The starting design is a 121-residue nanobody directed at the archaeal sulfurtransferase TusA. It sits against a mostly helical face of the target, touching it with all three CDRs and part of the framework.

Target sequence: MEKLDVRGKVCPLPLFYAKRKISEMEPGEELEVITDDQTAKETIPKWSKIHDQEVVSIEDEDDFIRIRIRKRK

Starting design: QVQLVESGGGSVQAGGSLRLSCAASGVTGTIQIMGWFRQAPGKQREFVAAIFIEDGDTYYADSVKGRFTITRDNAKNTMYLQMDSLKPEDTAVYYCNAFIEPRPDEFRLYWGQGTQVTVSS

The predicted pose of the binder on its target:
């Protein structure tokens, strides 16, 4: 599982870094994104769906959001 | 030095339109993202819109979706924000920003000085 901590970055930077990390991954690999930007909770899943990636989970914690995405073939 | 210059701000009645411009100059390297943020008195600065330069994808805050349109003139390194159906709640200083890669894998965020938009009832 690849991990990306983008806390402290504001929209649209969490999405920018997530896109770059996913482009470097192999199909079937998972990315865990940690963000404190509430807008990323919408933009990252939207981008993933449009580009045929799988949104595995979105988990709200008290101080941050955990988004898990799987790269598809 | 990278400079971002906003223009097009002003005062309009509710329901009116304005078009903001942001011109980037002094850029070395690659512009990755250009965007708009706004800040009303007593509030935190908030995201408005962004455009990813490579693929042209656009993203909007829910509060402006369907009313604002971000576009870019590739020939001039200039970004625009068309603001339609303006509401008093849109009153703020609007800042453009640019996320630039001056060297491979090195990123920097630049801000303009802001332009005032005032929407009266």
């Amino acid at each position: 599982m690849e991990k990306l901590d983008v806390r402290g970055k504001v929209c649209p930077l969490p999405l920018f870094y997530a896109k770059r990390k996913i482009s470097e991954m192999e199909p079937g690999e998972e990315l865990e994104v940690i963000t404190d930007d509430q807008t990323a909770k919408e933009t990252i899943p939207k981008w993933s769906k449009i580009h045929d990636q799988e949104v595995v989970s979105i988990e709200d914690e008290d101080d941050f959001i955990r988004i898990r995405i799987r790269k598809r073939k | 030095q990278v400079q971002l210059v906003e223009s097009g701000g002003g005062s309009v009645q509710a329901g009116g339109s304005l078009r903001l411009s942001c011109a980037a100059s002094g850029v070395t390297g690659t512009i990755q993202i250009m965007g708009w943020f706004r800040q009303a008195p007593g509030k935190q600065r908030e995201f408005v819109a962004a455009i990813f330069i490579e693929d042209g994808d656009t993203y909007y805050a829910d509060s402006v979706k369907g009313r604002f349109t971000i576009t870019r003139d590739n020939a001039k390194n200039t970004m625009y924000l068309q603001m339609d159906s303006l509401k008093p709640e849109d009153t703020a200083v609007y800042y453009c920003n640019a996320f630039i890669e001056p060297r491979p894998d090195e990123f920097r965020l630049y801000w303009g000085q802001g332009t005032q938009v005032t929407v009266s009832s």

Residues are numbered sequentially along each chain, not by an antibody scheme. All structures are computer models, and all binding effects are predicted from them rather than measured.

Binder residues Gln32, Ile33, Ala50, Phe52, Tyr59, Phe99 and Phe107 cover a hydrophobic patch formed by the target's Pro12, Leu13, Leu15, Phe16 and Tyr17. Framework Phe37 meets target Val10, and Phe47 meets Cys11 and Thr39. Binder Asp55 and Asp105 form salt bridges with target Lys19 and Arg20, respectively, while binder Asp62 lies near the similarly charged target Glu42. Each round alters the parent, the best design so far; substitutions are always in the binder, and the contact partners named are the target's unless stated otherwise.

Round 1 tests Ala50Asp + Phe99Met + Asp105His. Ala50 touches Pro12, Phe99 covers Leu13, Phe16 and Tyr17, and Asp105 pairs with Arg20. Introduced into this binder, the set is a large predicted setback. No reliable pose emerges; burying a charge against Pro12 is one plausible cost.

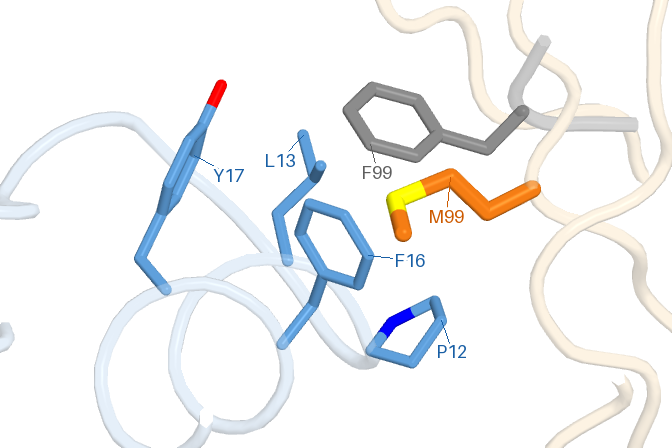
Phe99Met near Pro12, Leu13, Phe16 and Tyr17, with the old side chain gray, the new one orange and target residues blue. Dashes in these pictures mark polar contacts in a single prediction; the discussion ignores those that don't recur across predictions.

Round 2 brings Phe99Leu + Ile100Leu + Asp105Gly. Phe99 and Asp105 start as above, and Ile100 has no stable partner. There is reason to expect weaker binding. The pose shifts, Leu99 keeps Leu13 and Phe16 but misses Tyr17, and Gly105 cannot pair with Arg20. These losses may go uncompensated, since Leu100 adds no contact.

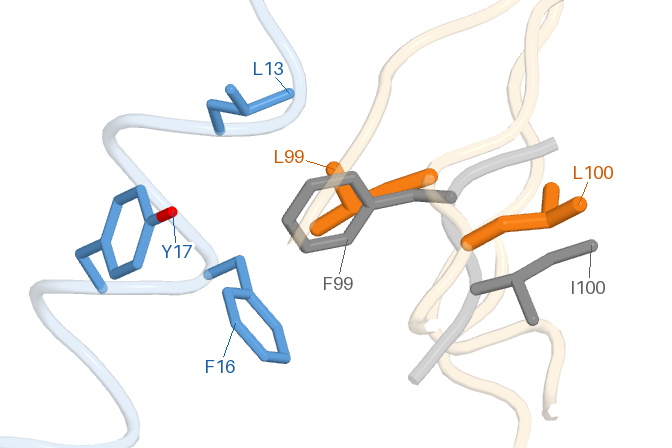
Phe99Leu and Ile100Leu with Leu13, Phe16 and Tyr17.

Round 3 tries Phe52Tyr + Tyr59Leu + Asp105Glu. Phe52 spans Pro12, Leu15, Phe16 and Lys19, Tyr59 meets Leu15 and Thr43, and Asp105 bridges to Arg20. Predicted affinity after the change: greatly reduced. The model finds no dependable placement, perhaps because two aromatic contacts around Leu15 change at once.

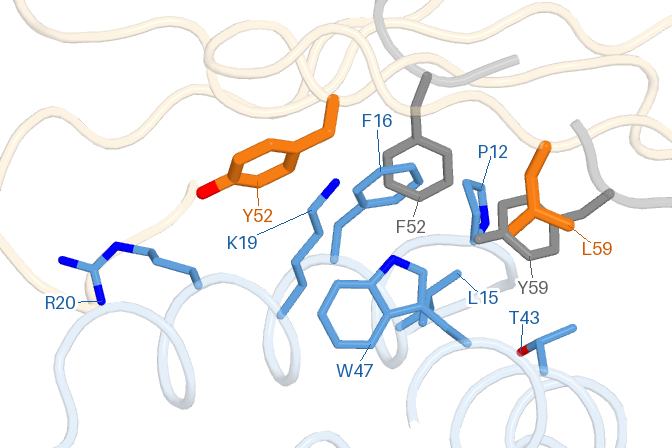
Phe52Tyr and Tyr59Leu near Leu15, Phe16, Lys19 and Thr43.

Round 4 combines Gln32Tyr + Ile33Val + Phe52Ile. All three original residues touch Phe16, and Ile33 and Phe52 also touch Pro12. It would seem that this leaves predicted affinity lower. Tyr32 and Val33 keep their partners, but Ile52 reaches only Leu15, and the Asp105–Arg20 and Phe107–Phe16 contacts disappear. New Glu54–Lys19 and Leu109–Leu13 contacts apparently do not offset the thinner coverage.

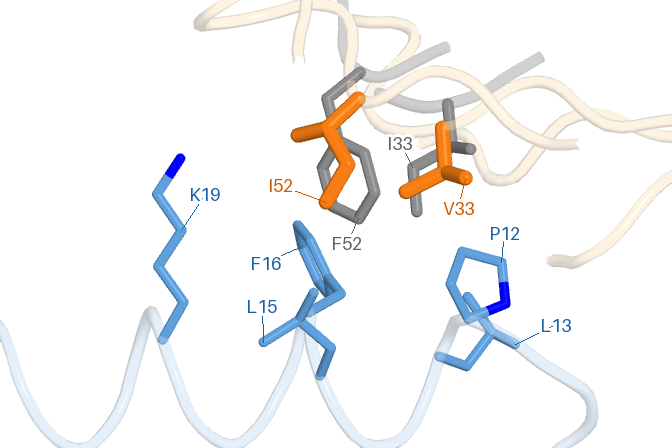
Phe52Ile and Ile33Val with Pro12, Leu15, Phe16 and Lys19.

Round 5 makes Asp57Ile + Tyr59Thr. Asp57 grazes Trp47 and His51, while Tyr59 rests on Leu15 and Thr43. With these installed, the binder is expected to prove far inferior. Its position becomes uncertain, possibly through losing both a broad ring and a hydrogen-bond acceptor.

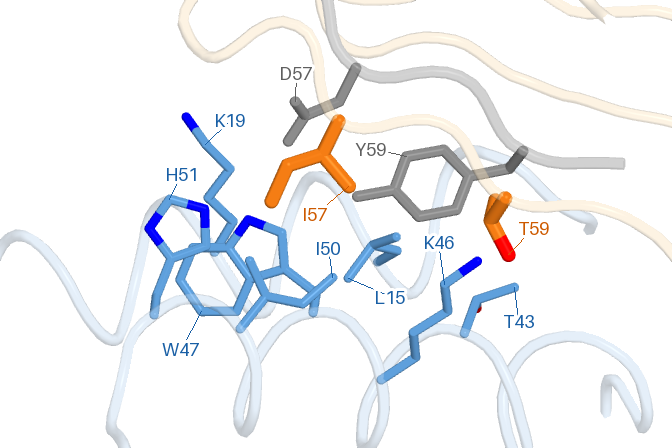
Tyr59Thr and Asp57Ile near Leu15, Thr43, Trp47 and His51.

Round 6 tests Ile33Ser + Tyr59Gly + Phe99Trp, replacing residues that together cover Pro12, Leu13, Leu15, Phe16, Tyr17 and Thr43. In this binder, the trio is a major computed setback. No trustworthy complex results. Serine and glycine remove nonpolar surface, and tryptophan may crowd its site.

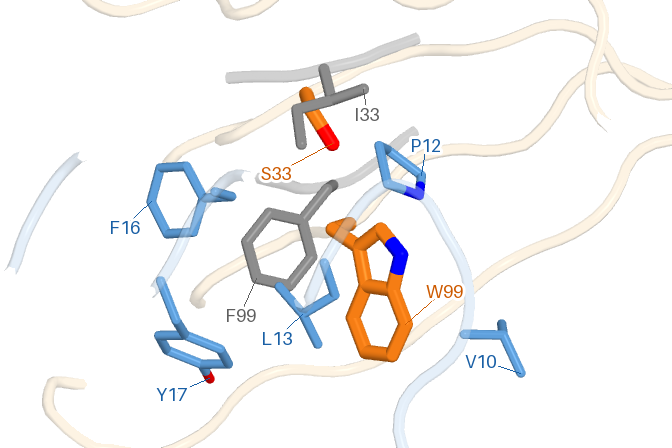
Phe99Trp and Ile33Ser near Pro12, Leu13, Phe16 and Tyr17.

Round 7 tries Phe52Met + Phe99Leu + Asp105Gly, altering the two rings that share Phe16 and the partner of Arg20. There is reason to expect that this weakens binding. Met52 retains only Leu15 and Lys19, Leu99 misses Tyr17, and the Arg20 bridge is gone. Binder Ala50 also leaves Pro12, Phe37 moves from Val10 to Cys11, and Asp57 gains a hydrogen bond to His51. Poorer coverage of the hydrophobic patch probably contributes.

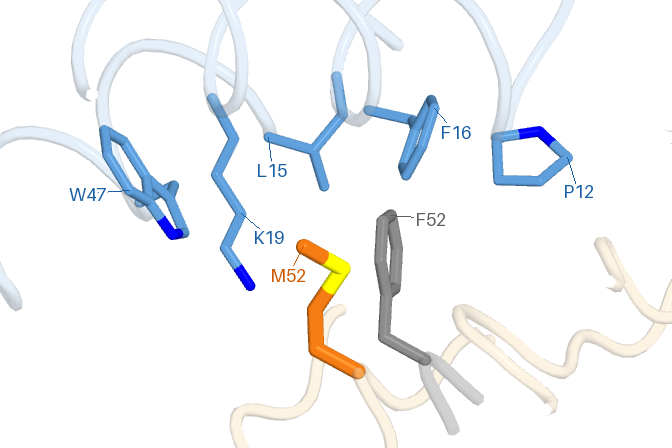
Phe52Met with Pro12, Leu15, Phe16 and Lys19.

Round 8 brings Ala50Val + Phe99Ala + Phe107Leu. Ala50 touches Pro12; Phe99 and Phe107 both cover Phe16 and Tyr17, reaching Leu13 and Arg20, respectively. Predicted affinity after the change: improved, so this becomes the parent. Val50 stays on Pro12, Ala99 only brushes Leu13, and Leu107 takes over Leu13, Phe16 and Tyr17.

The pose shifts. Binder Asp57 now bridges to Lys19 and hydrogen-bonds to Trp47 and His51, Phe47 gains Thr43, and Phe37 trades Val10 for Cys11. Phe52 releases Pro12 and Tyr59 releases Leu15. Trimming two bulky CDR3 rings may let the binder settle more favorably, although no single substitution can be credited.

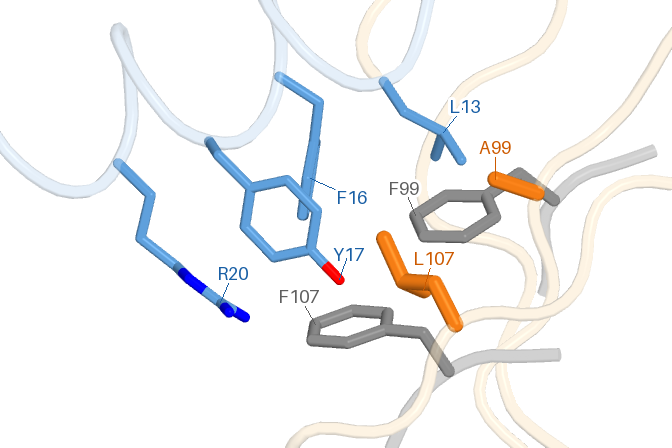
Phe107Leu and Phe99Ala with Leu13, Phe16, Tyr17 and Arg20.

Round 9 makes Asp55Gly + Asp57Val. Both aspartates pair with Lys19, and Asp57 also bonds to Trp47 and His51. It would seem that the pair leaves predicted affinity much lower. Gly55 has no lasting contact, Val57 just grazes Ile50, and the Phe47–Thr43, Val50–Pro12 and Phe52–Phe16 contacts lapse. Binder Glu101 and Asp105 gain bridges to Arg20, which appear a poor substitute for the network around Lys19.

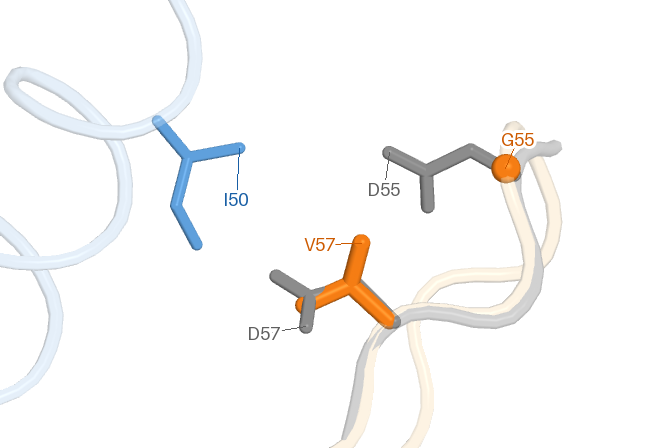
Asp57Val and Asp55Gly near Ile50, with the parent laid onto the new pose.

Round 10 tests Ile33Arg + Asp55Asn + Asp105Glu. Ile33 lies on Pro12 and Phe16, Asp55 pairs with Lys19, and Asp105 now has no steady partner. So altered, the binder is predicted to prove far inferior. It cannot be placed reliably, plausibly because a long cation enters a nonpolar site while Lys19 loses a countercharge.

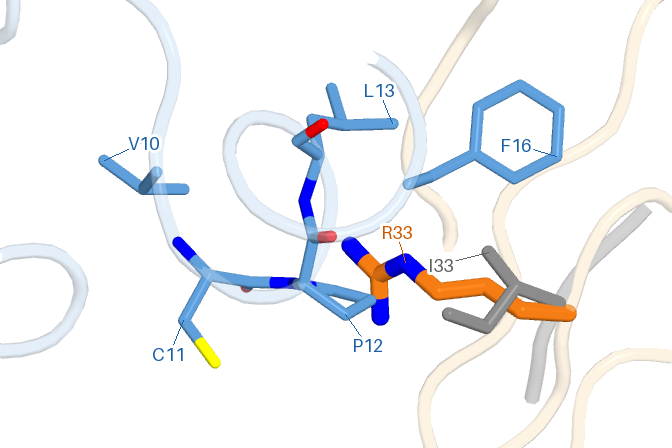
Ile33Arg near Pro12, Leu13 and Phe16, with the variant laid onto the parent's pose.

Round 11 tries Ile33Asn + Phe52Met + Asn97Asp. Ile33 covers Pro12 and Phe16, Phe52 covers Leu15, Phe16 and Lys19, and Asn97 skims Cys11 and Pro12. Introduced here, they are a severe predicted setback. The binding mode is unresolved; added polarity and charge beside Pro12 could be costly to bury.

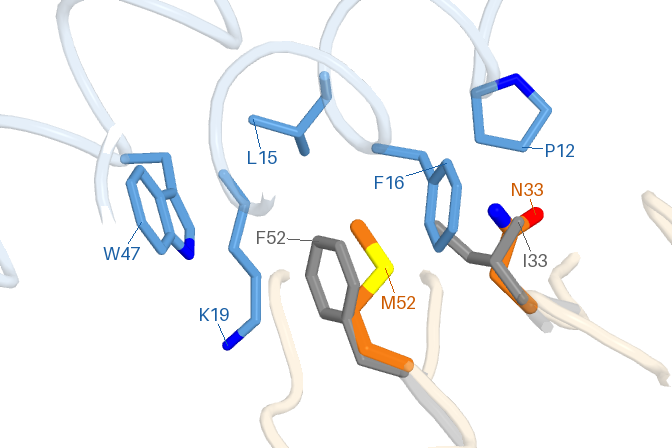
Phe52Met and Ile33Asn near Pro12, Leu15, Phe16 and Lys19, with the variant laid onto the parent's pose.

Round 12 combines Gly29Ser + Gln32Asp + Leu107Phe. Gly29 has no stable contact, Gln32 touches Phe16, and Leu107 covers Leu13, Phe16 and Tyr17. There is reason to expect weaker binding. Ser29 stays free, Asp32 still meets Phe16, Phe107 adds Arg20, and the Asp105–Arg20 bridge returns. These gains do not explain the decline, though a carboxylate against Phe16 may be unfavorable.

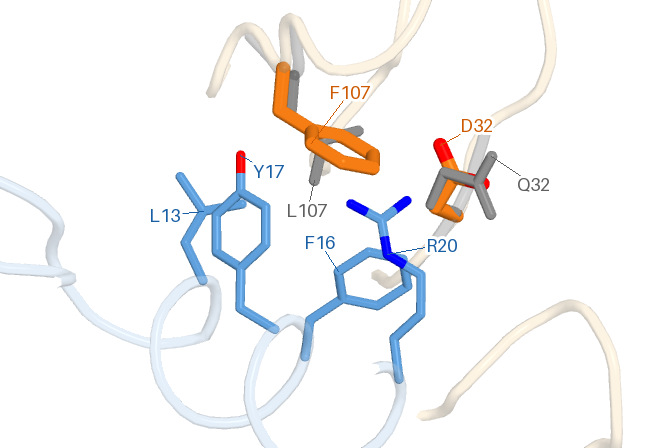
Leu107Phe and Gln32Asp with Leu13, Phe16, Tyr17 and Arg20.

Round 13 brings Ile33Thr + Val50Tyr + Phe52Leu. Ile33 and Val50 share Pro12, Ile33 also meets Phe16, and Phe52 spans Leu15, Phe16 and Lys19. Computed affinity afterward: sharply reduced. Tyr50 reaches Cys11, Pro12 and Leu15, but Thr33 keeps only Pro12 and Leu52 only Leu15. Binder Asp57 loses Lys19 and Trp47, although Glu54 picks up Lys19. Uncovering Phe16 and disrupting the polar network probably outweigh the gains.

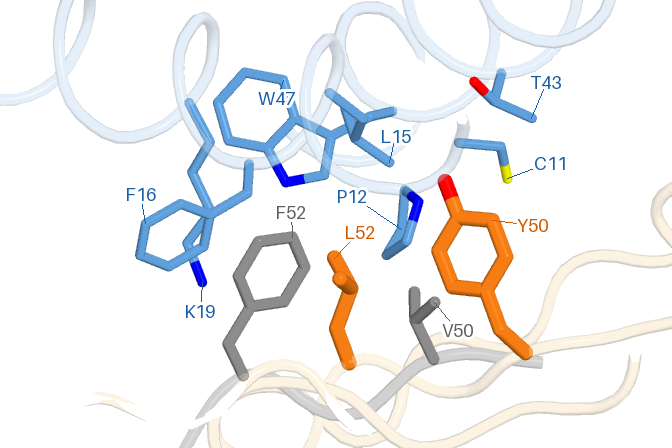
Phe52Leu and Val50Tyr with Cys11, Pro12, Leu15, Phe16 and Lys19.

Round 14 makes Asp55Gly + Tyr59Leu + Ala99Leu. Asp55 pairs with Lys19, Tyr59 lies along Thr43, Lys46, Trp47 and Ile50, and Ala99 brushes Leu13. The set would seem to leave predicted affinity far lower. No convincing pose forms, perhaps because a salt bridge and a broad aromatic contact go together.

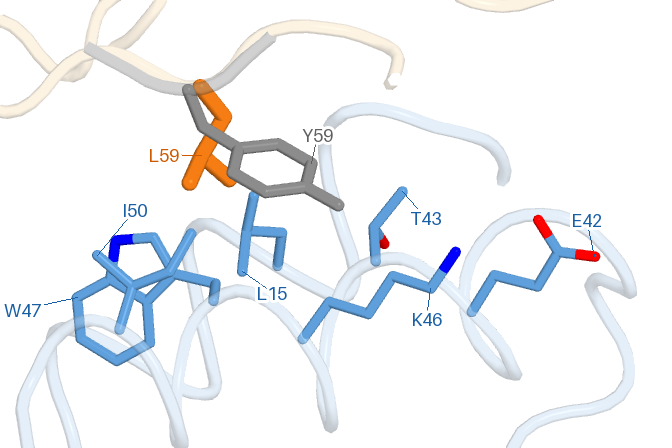
Tyr59Leu near Thr43, Lys46, Trp47 and Ile50, with the variant laid onto the parent's pose.

Round 15 tests Asp57Glu + Asp105Glu. Asp57 engages Lys19, Trp47 and His51, while Asp105 is free. With these installed, the binder is expected to prove superior, and it becomes the parent. Glu57 keeps the salt bridge and both hydrogen bonds and also presses against Trp47, while binder Tyr59 exchanges Lys46 for Leu15. Glu105 stays unengaged, so the extra methylene at position 57 is the likelier cause, though it is not tested alone.

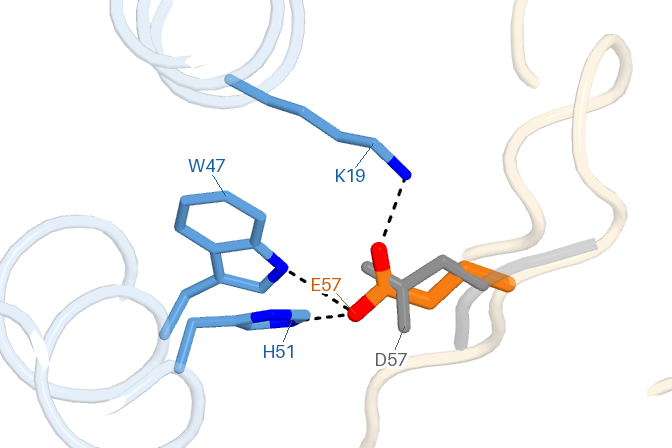
Asp57Glu with Lys19, Trp47 and His51.

Round 16 tries Gln32Tyr + Ala99Met. Gln32 touches Phe16, and Ala99 only skims Leu13. Introduced into this binder, the pair is a large predicted setback. Tyr32 keeps Phe16, and Met99 reaches Leu13 and Phe16, but binder Leu107 loses both. This suggests that positions 99 and 107 compete for one surface.

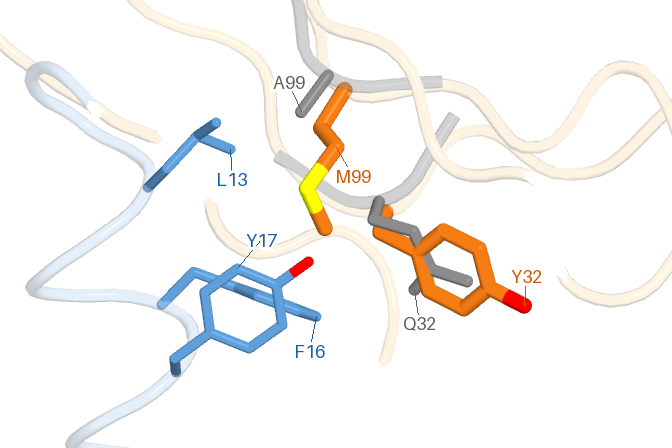
Ala99Met and Gln32Tyr with Leu13, Phe16 and Tyr17.

Round 17 combines Ile33Pro + Val50Thr + Leu107Phe. Ile33 meets Pro12 and Phe16, Val50 meets Pro12, and Leu107 covers Leu13, Phe16 and Tyr17. There is reason to expect much weaker binding. Pro33 keeps its partners, but Thr50 moves to Cys11, Phe107 trades Leu13 for Arg20, and binder Phe37 loses Pro12. Looser packing over Pro12 and Leu13 may be responsible.

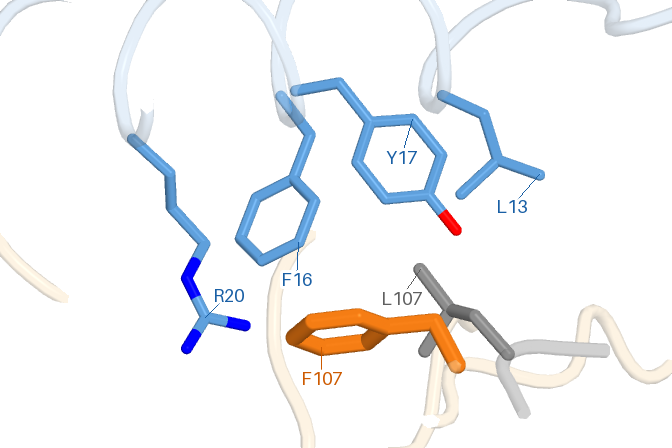
Leu107Phe with Leu13, Phe16, Tyr17 and Arg20.

The best design is that of round 15, carrying Ala50Val + Asp57Glu + Phe99Ala + Asp105Glu + Phe107Leu. It is predicted to bind far better than the start, with a confidently modelled interface.

Final design: QVQLVESGGGSVQAGGSLRLSCAASGVTGTIQIMGWFRQAPGKQREFVAVIFIEDGETYYADSVKGRFTITRDNAKNTMYLQMDSLKPEDTAVYYCNAAIEPRPEELRLYWGQGTQVTVSS

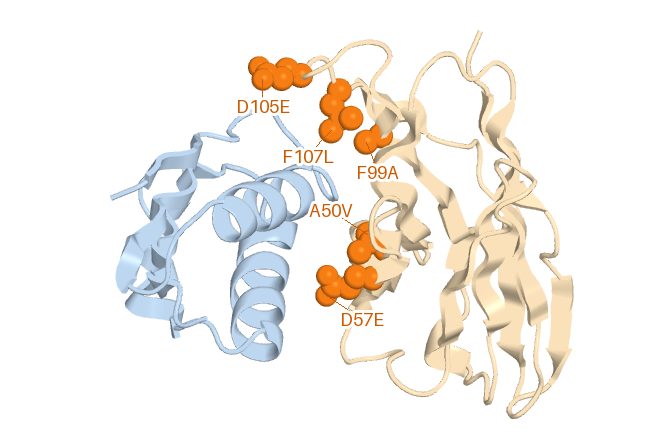
The final complex, with the target pale blue, the binder pale orange and side chains that differ from the start as orange spheres.

Because every round changes several residues, preferences at individual positions remain inferences. The predictions favor close nonpolar coverage of the target's patch: binder Ile33 and Val50 on Pro12, Phe52 across Leu15 and Phe16, and Leu107 on Leu13, Phe16 and Tyr17, with a small Ala99 leaving it room. They also favor acidic Asp55 and Glu57 around target Lys19, with Glu57 reaching Trp47 and His51, and an aromatic Tyr59 along Leu15, Thr43, Trp47 and Ile50. In support, binder Phe37 and Phe47 cover Cys11, Asn97 hydrogen-bonds to its backbone, Leu109 meets Leu13, and Asp62 pairs with Lys46.

The predictions disfavor polar or charged side chains at binder positions 33 and 50, replacing Phe52 or Tyr59, removing the acids at 55 and 57, and restoring bulk at 99 or 107. A salt bridge to target Arg20 appears dispensable and rescues no variant that gains it.